The target was an integrase arm-type DNA-binding domain-containing protein from Rhodobacterales, or possibly one domain of it, with the sequence: MPSLRLTRKSVDALPLTTAGQEFYRDDILRGFGVRVGTRSKVFFAEGQVDRQTKRVSIGRADVIAVDVARKRALGLLSAMAAGRDPSADRRALRS

The starting design was a 64-residue helical minibinder: ESEEDEKIAMLVNYVKYLLENYGRSGEFYEALKNAMKIFAEEMGGDEEALEKAREKIKKLLEEQ

The predicted pose of the binder on its target:
């Protein structure tokens, strides 16, 4: 899984796939990344909850700015490191 | 308050996660610096919250 510094320019430069998905990890915030498919790019936060890897979607790159997504990722990564599962947390889903 | 303290405690757990995965390496300290910058922006320049976070992280690193 390649890593790069995620910026508006670097994310925009990532080519959409012809099939399947490609995952790119952020060089700045460990656990933050972007998933690139055939139609869209979606930011995610990946951490461990109860020794299981969890990847939580944040939002589409054409909707949410990279800096905003990275701040949200820090919150999600911190919660997961504290033992919380944001995908099951109704408060996180309603934000 | 208590919400601020909860955010600080969660950040400390993220730093523990970084330490477990990278050890006391250059990569760890770079990742820590970046996490602190992002946290500072999230806290809106609340210098008291930042200092509390730094002190707890300093203690964490001294205990290891």
């Amino acid at each position: 899984m390649p890593s790069l510094r995620l910026t508006r320019k670097s994310v925009d430069a990532l080519p959409l796939t012809t099939a399947g998905q490609e995952f790119y990890r952020d060089d700045i915030l460990r656990g933050f990344g972007v998933r690139v498919g055939t139609r869209s790019k979606v930011f995610f936060a990946e951490g461990q909850v109860d020794r299981q890897t969890k990847r939580v979607s944040i939002g589409r790159a054409d909707v949410i700015a990279v800096d905003v997504a990275r701040k949200r990722a820090l919150g999600l990564l911190s919660a997961m490191a504290a033992g919380r599962d944001p995908s099951a947390d109704r408060r996180a889903l309603r934000s | 308050e208590s919400e601020e303290d909860e955010k600080i405690a969660m950040l400390v757990n993220y730093v523990k996660y970084l330490l477990e995965n990278y050890g006391r390496s250059g990569e760890f300290y770079e990742a820590l610096k970046n996490a602190m910058k992002i946290f500072a922006e999230e806290m809106g320049g609340d210098e008291e919250a930042l200092e509390k976070a730094r002190e707890k992280i300093k203690k964490l690193l001294e205990e290891q």

The site combined a target loop, around Ile28, Leu29 and Arg30, with a helical face running from Arg70 to Ala82. The binder's first helix lay across both, with Tyr14 packed among the target's Leu29, Leu74, Leu77 and Ser78 and hydrogen-bonded to the backbone of Arg30. Its second helix contributed Asn34 and Ile38. All structures and binding effects described here were computed rather than measured, and may be mistaken.

The first variant had glycine in place of the binder's Met10, alanine in place of Leu11, histidine in place of Tyr14 and proline in place of Asn34. The predicted effect was strongly negative, and no reliable pose emerged. Met10 had rested on the target's Ser78 and Ala79, Leu11 had grazed Leu74, and Asn34 had bonded to the backbone of Ile28. Besides disturbing these contacts and those of Tyr14, the changes introduced glycine and proline, both unfavorable within helices.

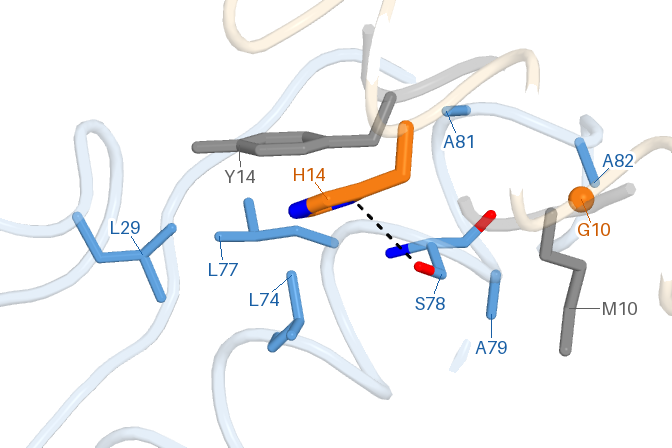
Histidine in place of Tyr14 and glycine in place of Met10 near the target's Leu29, Leu74 and Ser78, with old side chains gray, new ones orange and target residues blue. In every panel, a dashed line is a polar contact in that particular model; a bond that most other predictions lack is treated as absent in the text.

Glutamate in place of Met10, phenylalanine in place of both Tyr17 and Ile38, and arginine in place of Asn21 together had a positive predicted effect. Glu10 packed against the target's Leu74 and Gly75, and its backbone hydrogen-bonded to Ser78. Whereas Tyr17 had only brushed Ala81, Phe17 settled against Gly31, Gly47 and Leu77. Phe38 kept the isoleucine's contacts with Arg70, Lys71 and Leu74 but exchanged Leu29 for Ile28. Arg21 brought a like charge near the target's Arg25, where the asparagine had made no lasting contact. Better aromatic packing may explain the gain, though no change was isolated. All four were carried forward in the best design so far.

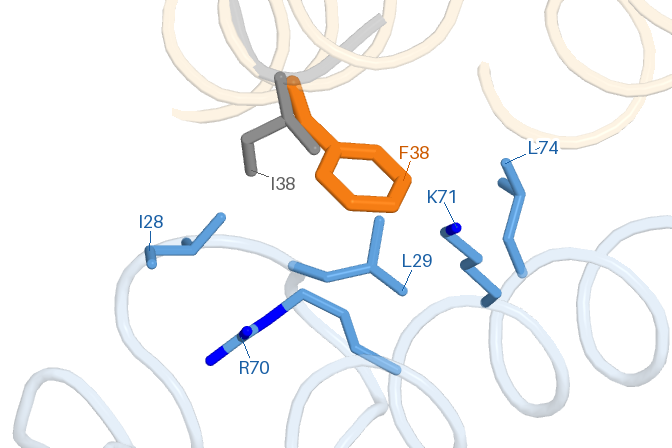
Phenylalanine in place of Ile38, beside the target's Ile28, Leu29, Arg70, Lys71 and Leu74.

With alanine in place of Phe17, the predicted effect was strongly negative. The methyl group only grazed the target's Ala81, giving up Gly31, Gly47 and Leu77, and the binder's Glu10 lost Leu74 and Gly75. Glycines leave the backbone exposed, so a broad ring probably suited a surface that alanine could not reach.

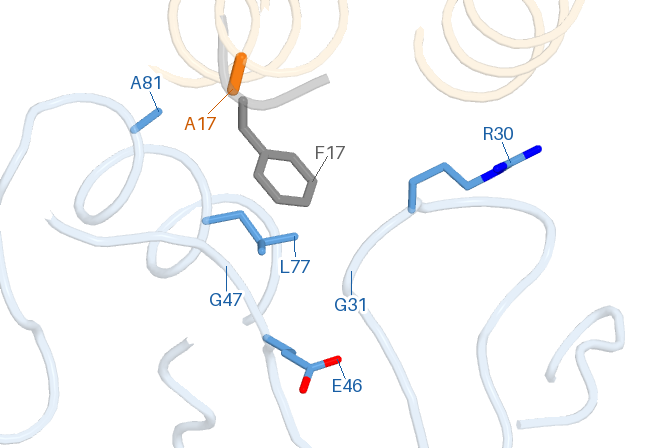
Alanine in place of Phe17, with the target's Gly31, Gly47, Leu77 and Ala81.

Another variant combined phenylalanine in place of Tyr14, lysine in place of Phe17, and tryptophan in place of both Glu20 and Phe38. Its predicted effect was heavily negative, leaving no dependable pose. Glu20 had been marginal, but the other changes removed a hydroxyl able to bond to the target's Arg30 backbone, put a charge where a ring had met Leu77, and added bulk beside Leu74. Any could have contributed.

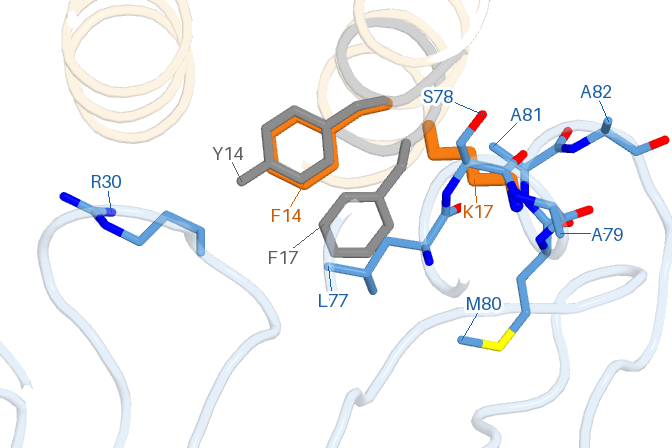
Phenylalanine in place of Tyr14 and lysine in place of Phe17, near the target's Arg30, Leu77 and Ser78.

Tryptophan in place of Leu60, in the binder's third helix, gave a positive predicted effect. Neither residue made lasting contact with the target. Elsewhere, the binder's Lys16 gained packing and a hydrogen bond to the backbone at the target's Ala81, and Phe17 reached Arg30. The tryptophan may have adjusted the helical bundle, but the contacts did not reveal how. Trp60 joined the best design so far, on which the following variants were built.

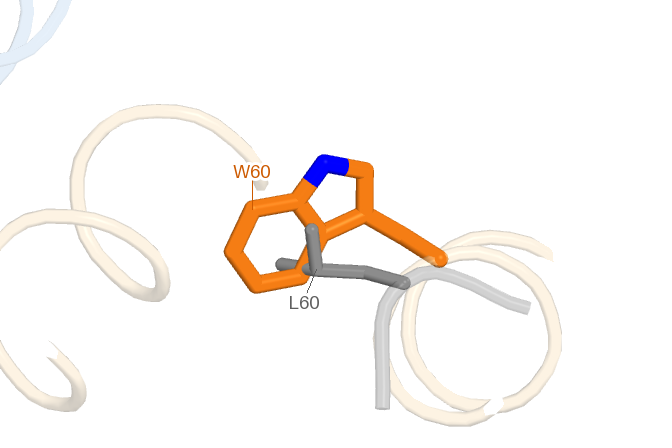
Tryptophan in place of Leu60, with no target residue close enough to draw.

The predicted effect of lysine in place of Glu55 was neutral. This third-helix position engaged the target with neither charge, and the glutamate was retained.

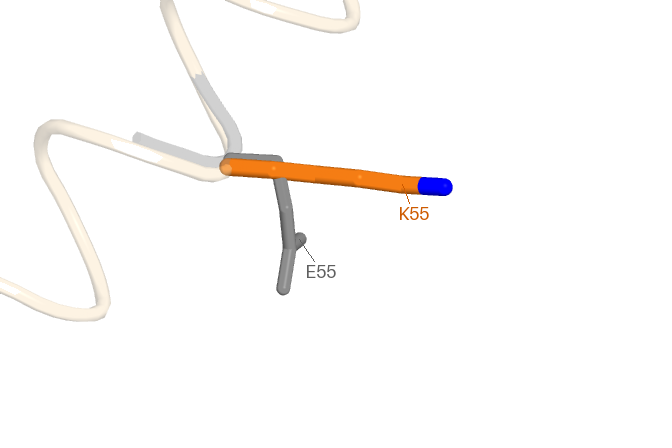
Lysine in place of Glu55, with no target residue nearby.

Aspartate in place of Glu10, phenylalanine in place of both Tyr14 and Leu18, and valine in place of Glu30 produced a large negative predicted effect. The binder adopted a different pose. Asp10 made no lasting contact, Phe14 lay against the target's Leu4, Ser10, Ala13 and Leu14, Phe18 met Leu14, Pro15 and Tyr24, and Val30 touched Pro15. This new hydrophobic packing apparently did not compensate for leaving the original site.

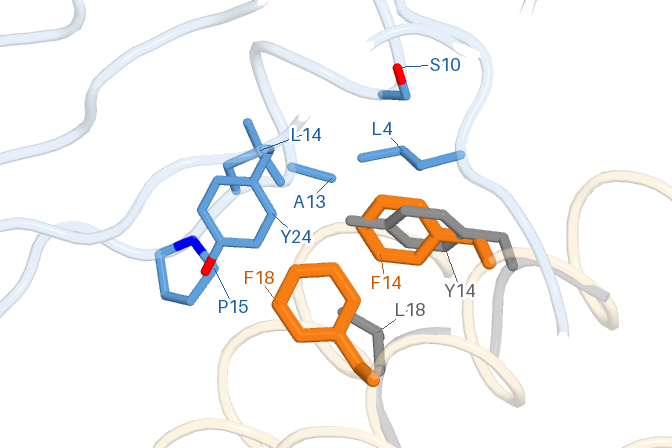
Phenylalanine in place of Tyr14 and of Leu18, with the target's Leu4, Leu14, Pro15 and Tyr24.

For isoleucine in place of Lys7, in the first helix, the predicted effect was negative. Neither side chain held a target contact, although the binder's Lys16 lost its packing on the target's Ala81. The contacts offered little further explanation.

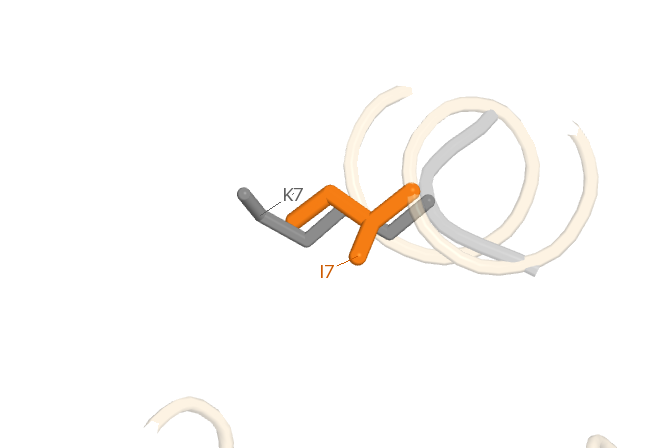
Isoleucine in place of Lys7, with no target residue in range.

Glutamine in place of Glu10, serine in place of both Leu18 and Ala35, and arginine in place of Glu42 were tested together. The predicted effect was sharply negative, with no trustworthy pose. Leu18 had packed on the target's Arg30 and Glu42 on Lys71, so the variant shortened one contacting side chain and risked repulsion at the other. The parts played by Gln10 and Ser35 could not be separated from these.

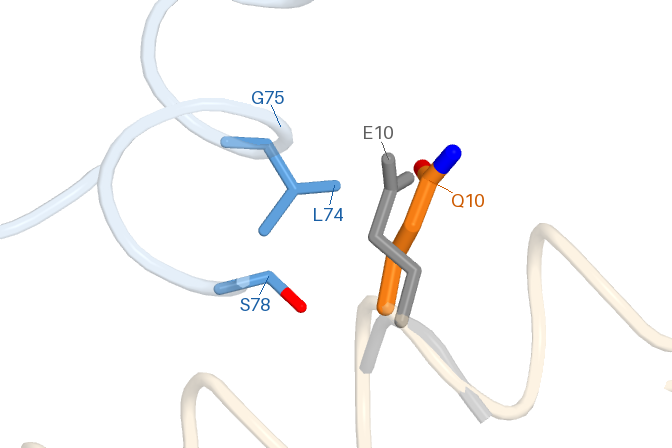
Glutamine in place of Glu10, beside the target's Leu74, Gly75 and Ser78.

A variant carrying aspartate in place of Glu10, tryptophan in place of Asn13, isoleucine in place of Leu18 and proline in place of Phe38 had a strongly negative predicted effect. It could not be placed with confidence. Asn13 had hydrogen-bonded to the target's Ser78, where tryptophan might be too bulky, while proline removed the ring from Ile28 and Leu74 and may have distorted the second helix.

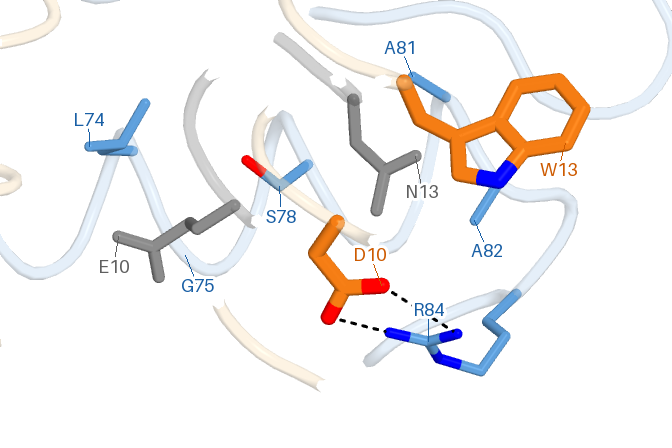
Aspartate in place of Glu10 and tryptophan in place of Asn13, near the target's Leu74, Ser78 and Ala81.

Arginine in place of Lys33 was neutral in its predicted effect. The change preserved the charge at a second-helix position with no lasting target contact, and was not kept.

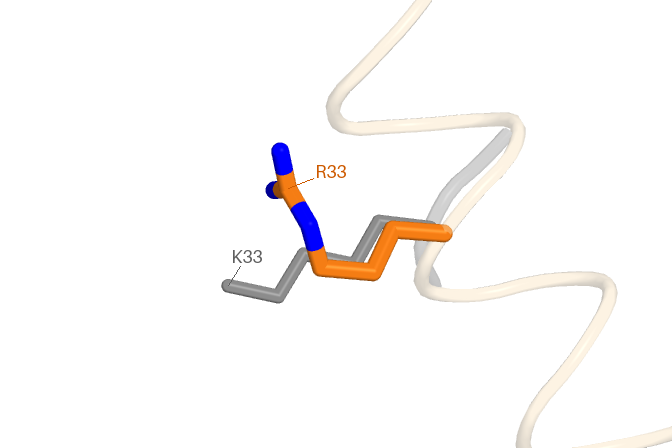
Arginine in place of Lys33, with no target residue close by.

Threonine in place of Tyr14 had a large negative predicted effect, and no credible pose remained. The tyrosine had packed on the target's Leu29, Arg30, Leu74 and Leu77 while bonding to the Arg30 backbone. Threonine also has a hydroxyl, but was presumably too short to bridge loop and helix.

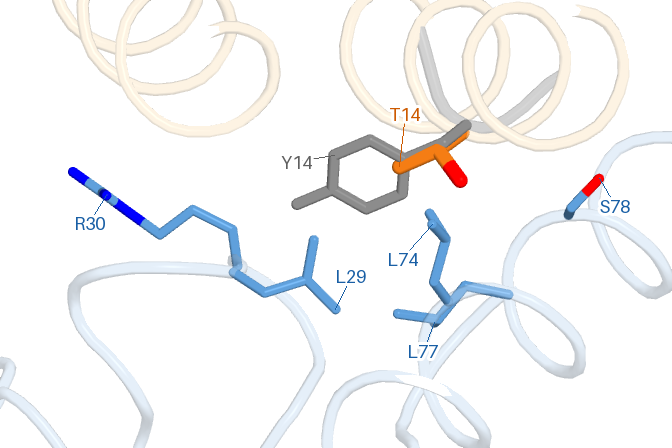
Threonine in place of Tyr14, among the target's Leu29, Arg30, Leu74 and Leu77.

In the second helix, proline in place of Glu27, arginine in place of Glu30, aspartate in place of Phe38 and leucine in place of Glu42 gave a strongly negative predicted effect. The pose became uncertain. The binder's Glu27 and Glu30 had both grazed the target's Arg30, and Glu42 had met Lys71. Losing these acids near basic residues may have hurt, as may putting a charge against the target's Ile28 and Leu74.

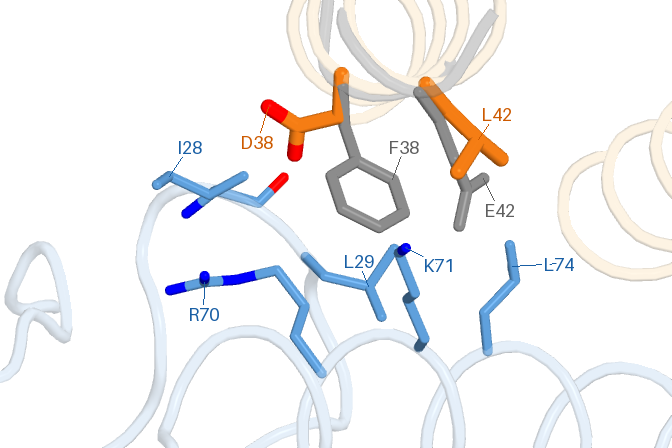
Aspartate in place of Phe38 and leucine in place of Glu42, with the target's Ile28, Lys71 and Leu74.

When tyrosine was put in place of Lys16, the predicted effect was negative. The ring still packed on the target's Ala81, but the hydrogen bond to that residue's backbone disappeared. A flexible amine probably suited the carbonyl near the end of the target helix better.

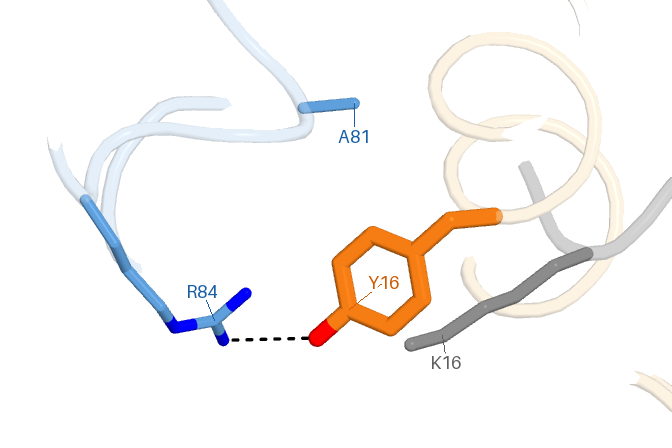
Tyrosine in place of Lys16, near the target's Ala81 and Arg84.

Tyrosine in place of the binder's Glu30 had essentially no predicted effect. Unlike the glutamate, which only skimmed the target's Arg30, it packed on Arg30 and Asp27 and hydrogen-bonded to the latter. The binder's Glu27 also gained a salt bridge to Arg30, but Lys16 and Leu18 lost their packing on the target. Gains and losses may have cancelled, and the change was not adopted.

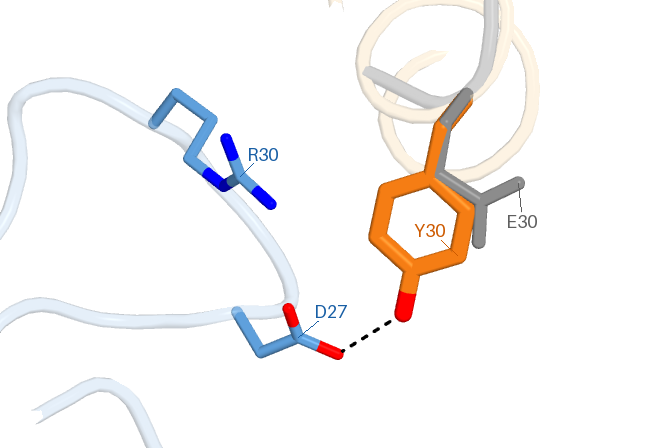
Tyrosine in place of Glu30, beside the target's Asp27 and Arg30.

The predicted effect of lysine in place of Leu18 was strongly negative, with no reliable pose. Leucine had packed against the target's Arg30, so lysine likely replaced a nonpolar contact with repulsion between positive charges.

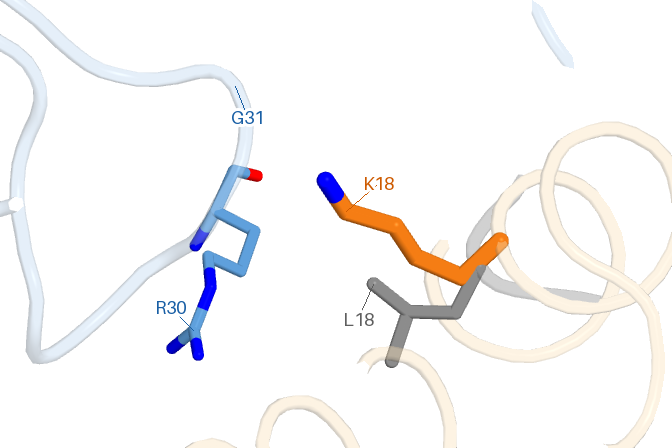
Lysine in place of Leu18, next to the target's Arg30 and Gly31.

Aspartate in place of Tyr14 brought a large negative predicted effect, and the binder found no convincing pose. A short, charged side chain would be poorly accommodated among the target's Leu29, Leu74 and Leu77, and could hardly reproduce the ring's packing.

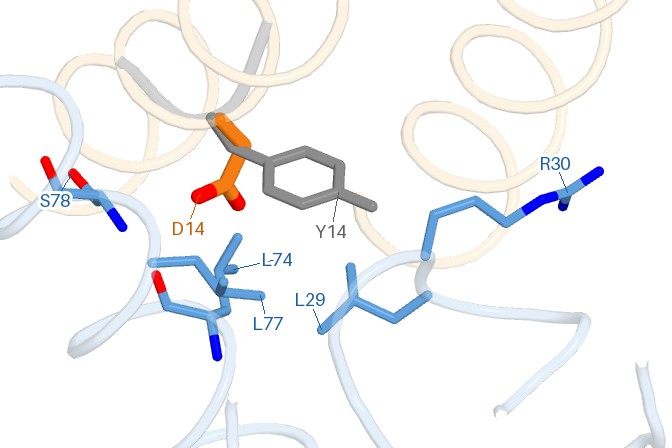
Aspartate in place of Tyr14, with the target's Leu29, Arg30, Leu74 and Leu77.

With glutamate in place of Arg21, the predicted effect was negative. The change removed the like charge near the target's Arg25 and formed a salt bridge with Arg30, yet the binder's Ala31 lost its packing on Arg30. The bridge may have drawn that arginine from a better position, though the contacts did not settle the matter.

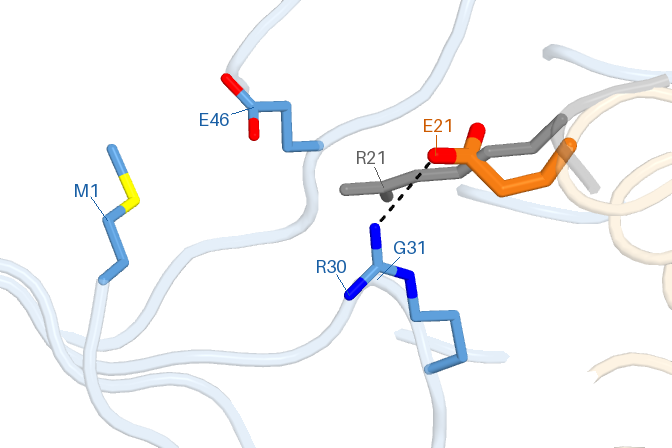
Glutamate in place of Arg21, near the target's Arg30, Gly31 and Glu46.

Glutamate in place of Asn13, alanine in place of Tyr14, tryptophan in place of Tyr22 and glutamine in place of Ala35 had a heavily negative predicted effect. No dependable pose was obtained. Losing the Tyr14 ring might have sufficed, judging by the single changes there, but the variant also altered residues that had met the target's Ser78, Arg30 and, lightly, Ile28.

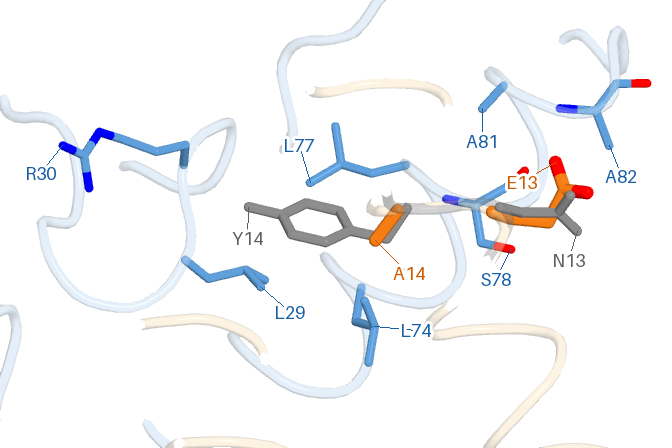
Alanine in place of Tyr14 and glutamate in place of Asn13, near the target's Leu29, Leu74 and Ser78.

The best design overall differed from the start by Glu10, Phe17, Arg21, Phe38 and Trp60. It had a confidently modelled interface and was predicted to bind far better than the starting design. Its sequence was: ESEEDEKIAELVNYVKFLLERYGRSGEFYEALKNAMKFFAEEMGGDEEALEKAREKIKKWLEEQ

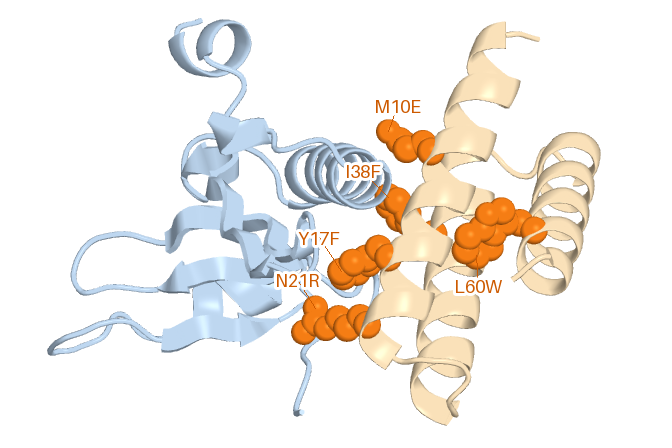
The final complex, with the target pale blue, the binder pale orange and side chains that differ from the start as orange spheres.

The predictions favored a binder that joined the target's loop to its helix through aromatic side chains. The clearest preferences were for tyrosine at binder position 14, packed among the target's leucines and bonded to the Arg30 backbone, and for phenylalanine at 17, covering Gly31, Gly47 and Leu77. Position 18 preferred leucine to a positive charge beside the target's Arg30, and position 16 preferred lysine, bonded to the Ala81 backbone, to tyrosine. Arginine outperformed glutamate at 21, and tryptophan at 60 helped without a lasting target contact.

The binder's Phe38, against the target's Ile28, Arg70, Lys71 and Leu74, completed the main packing, with Glu10, Asn13, Tyr22, Asn34 and Glu42 in support, although none of these was tested alone. The predictions argued against short side chains at 14 or 17 and, less conclusively, against proline or glycine in the contacting helices. They also gave no reason to add a salt bridge or hydrogen bond at the expense of existing packing around the target's Arg30.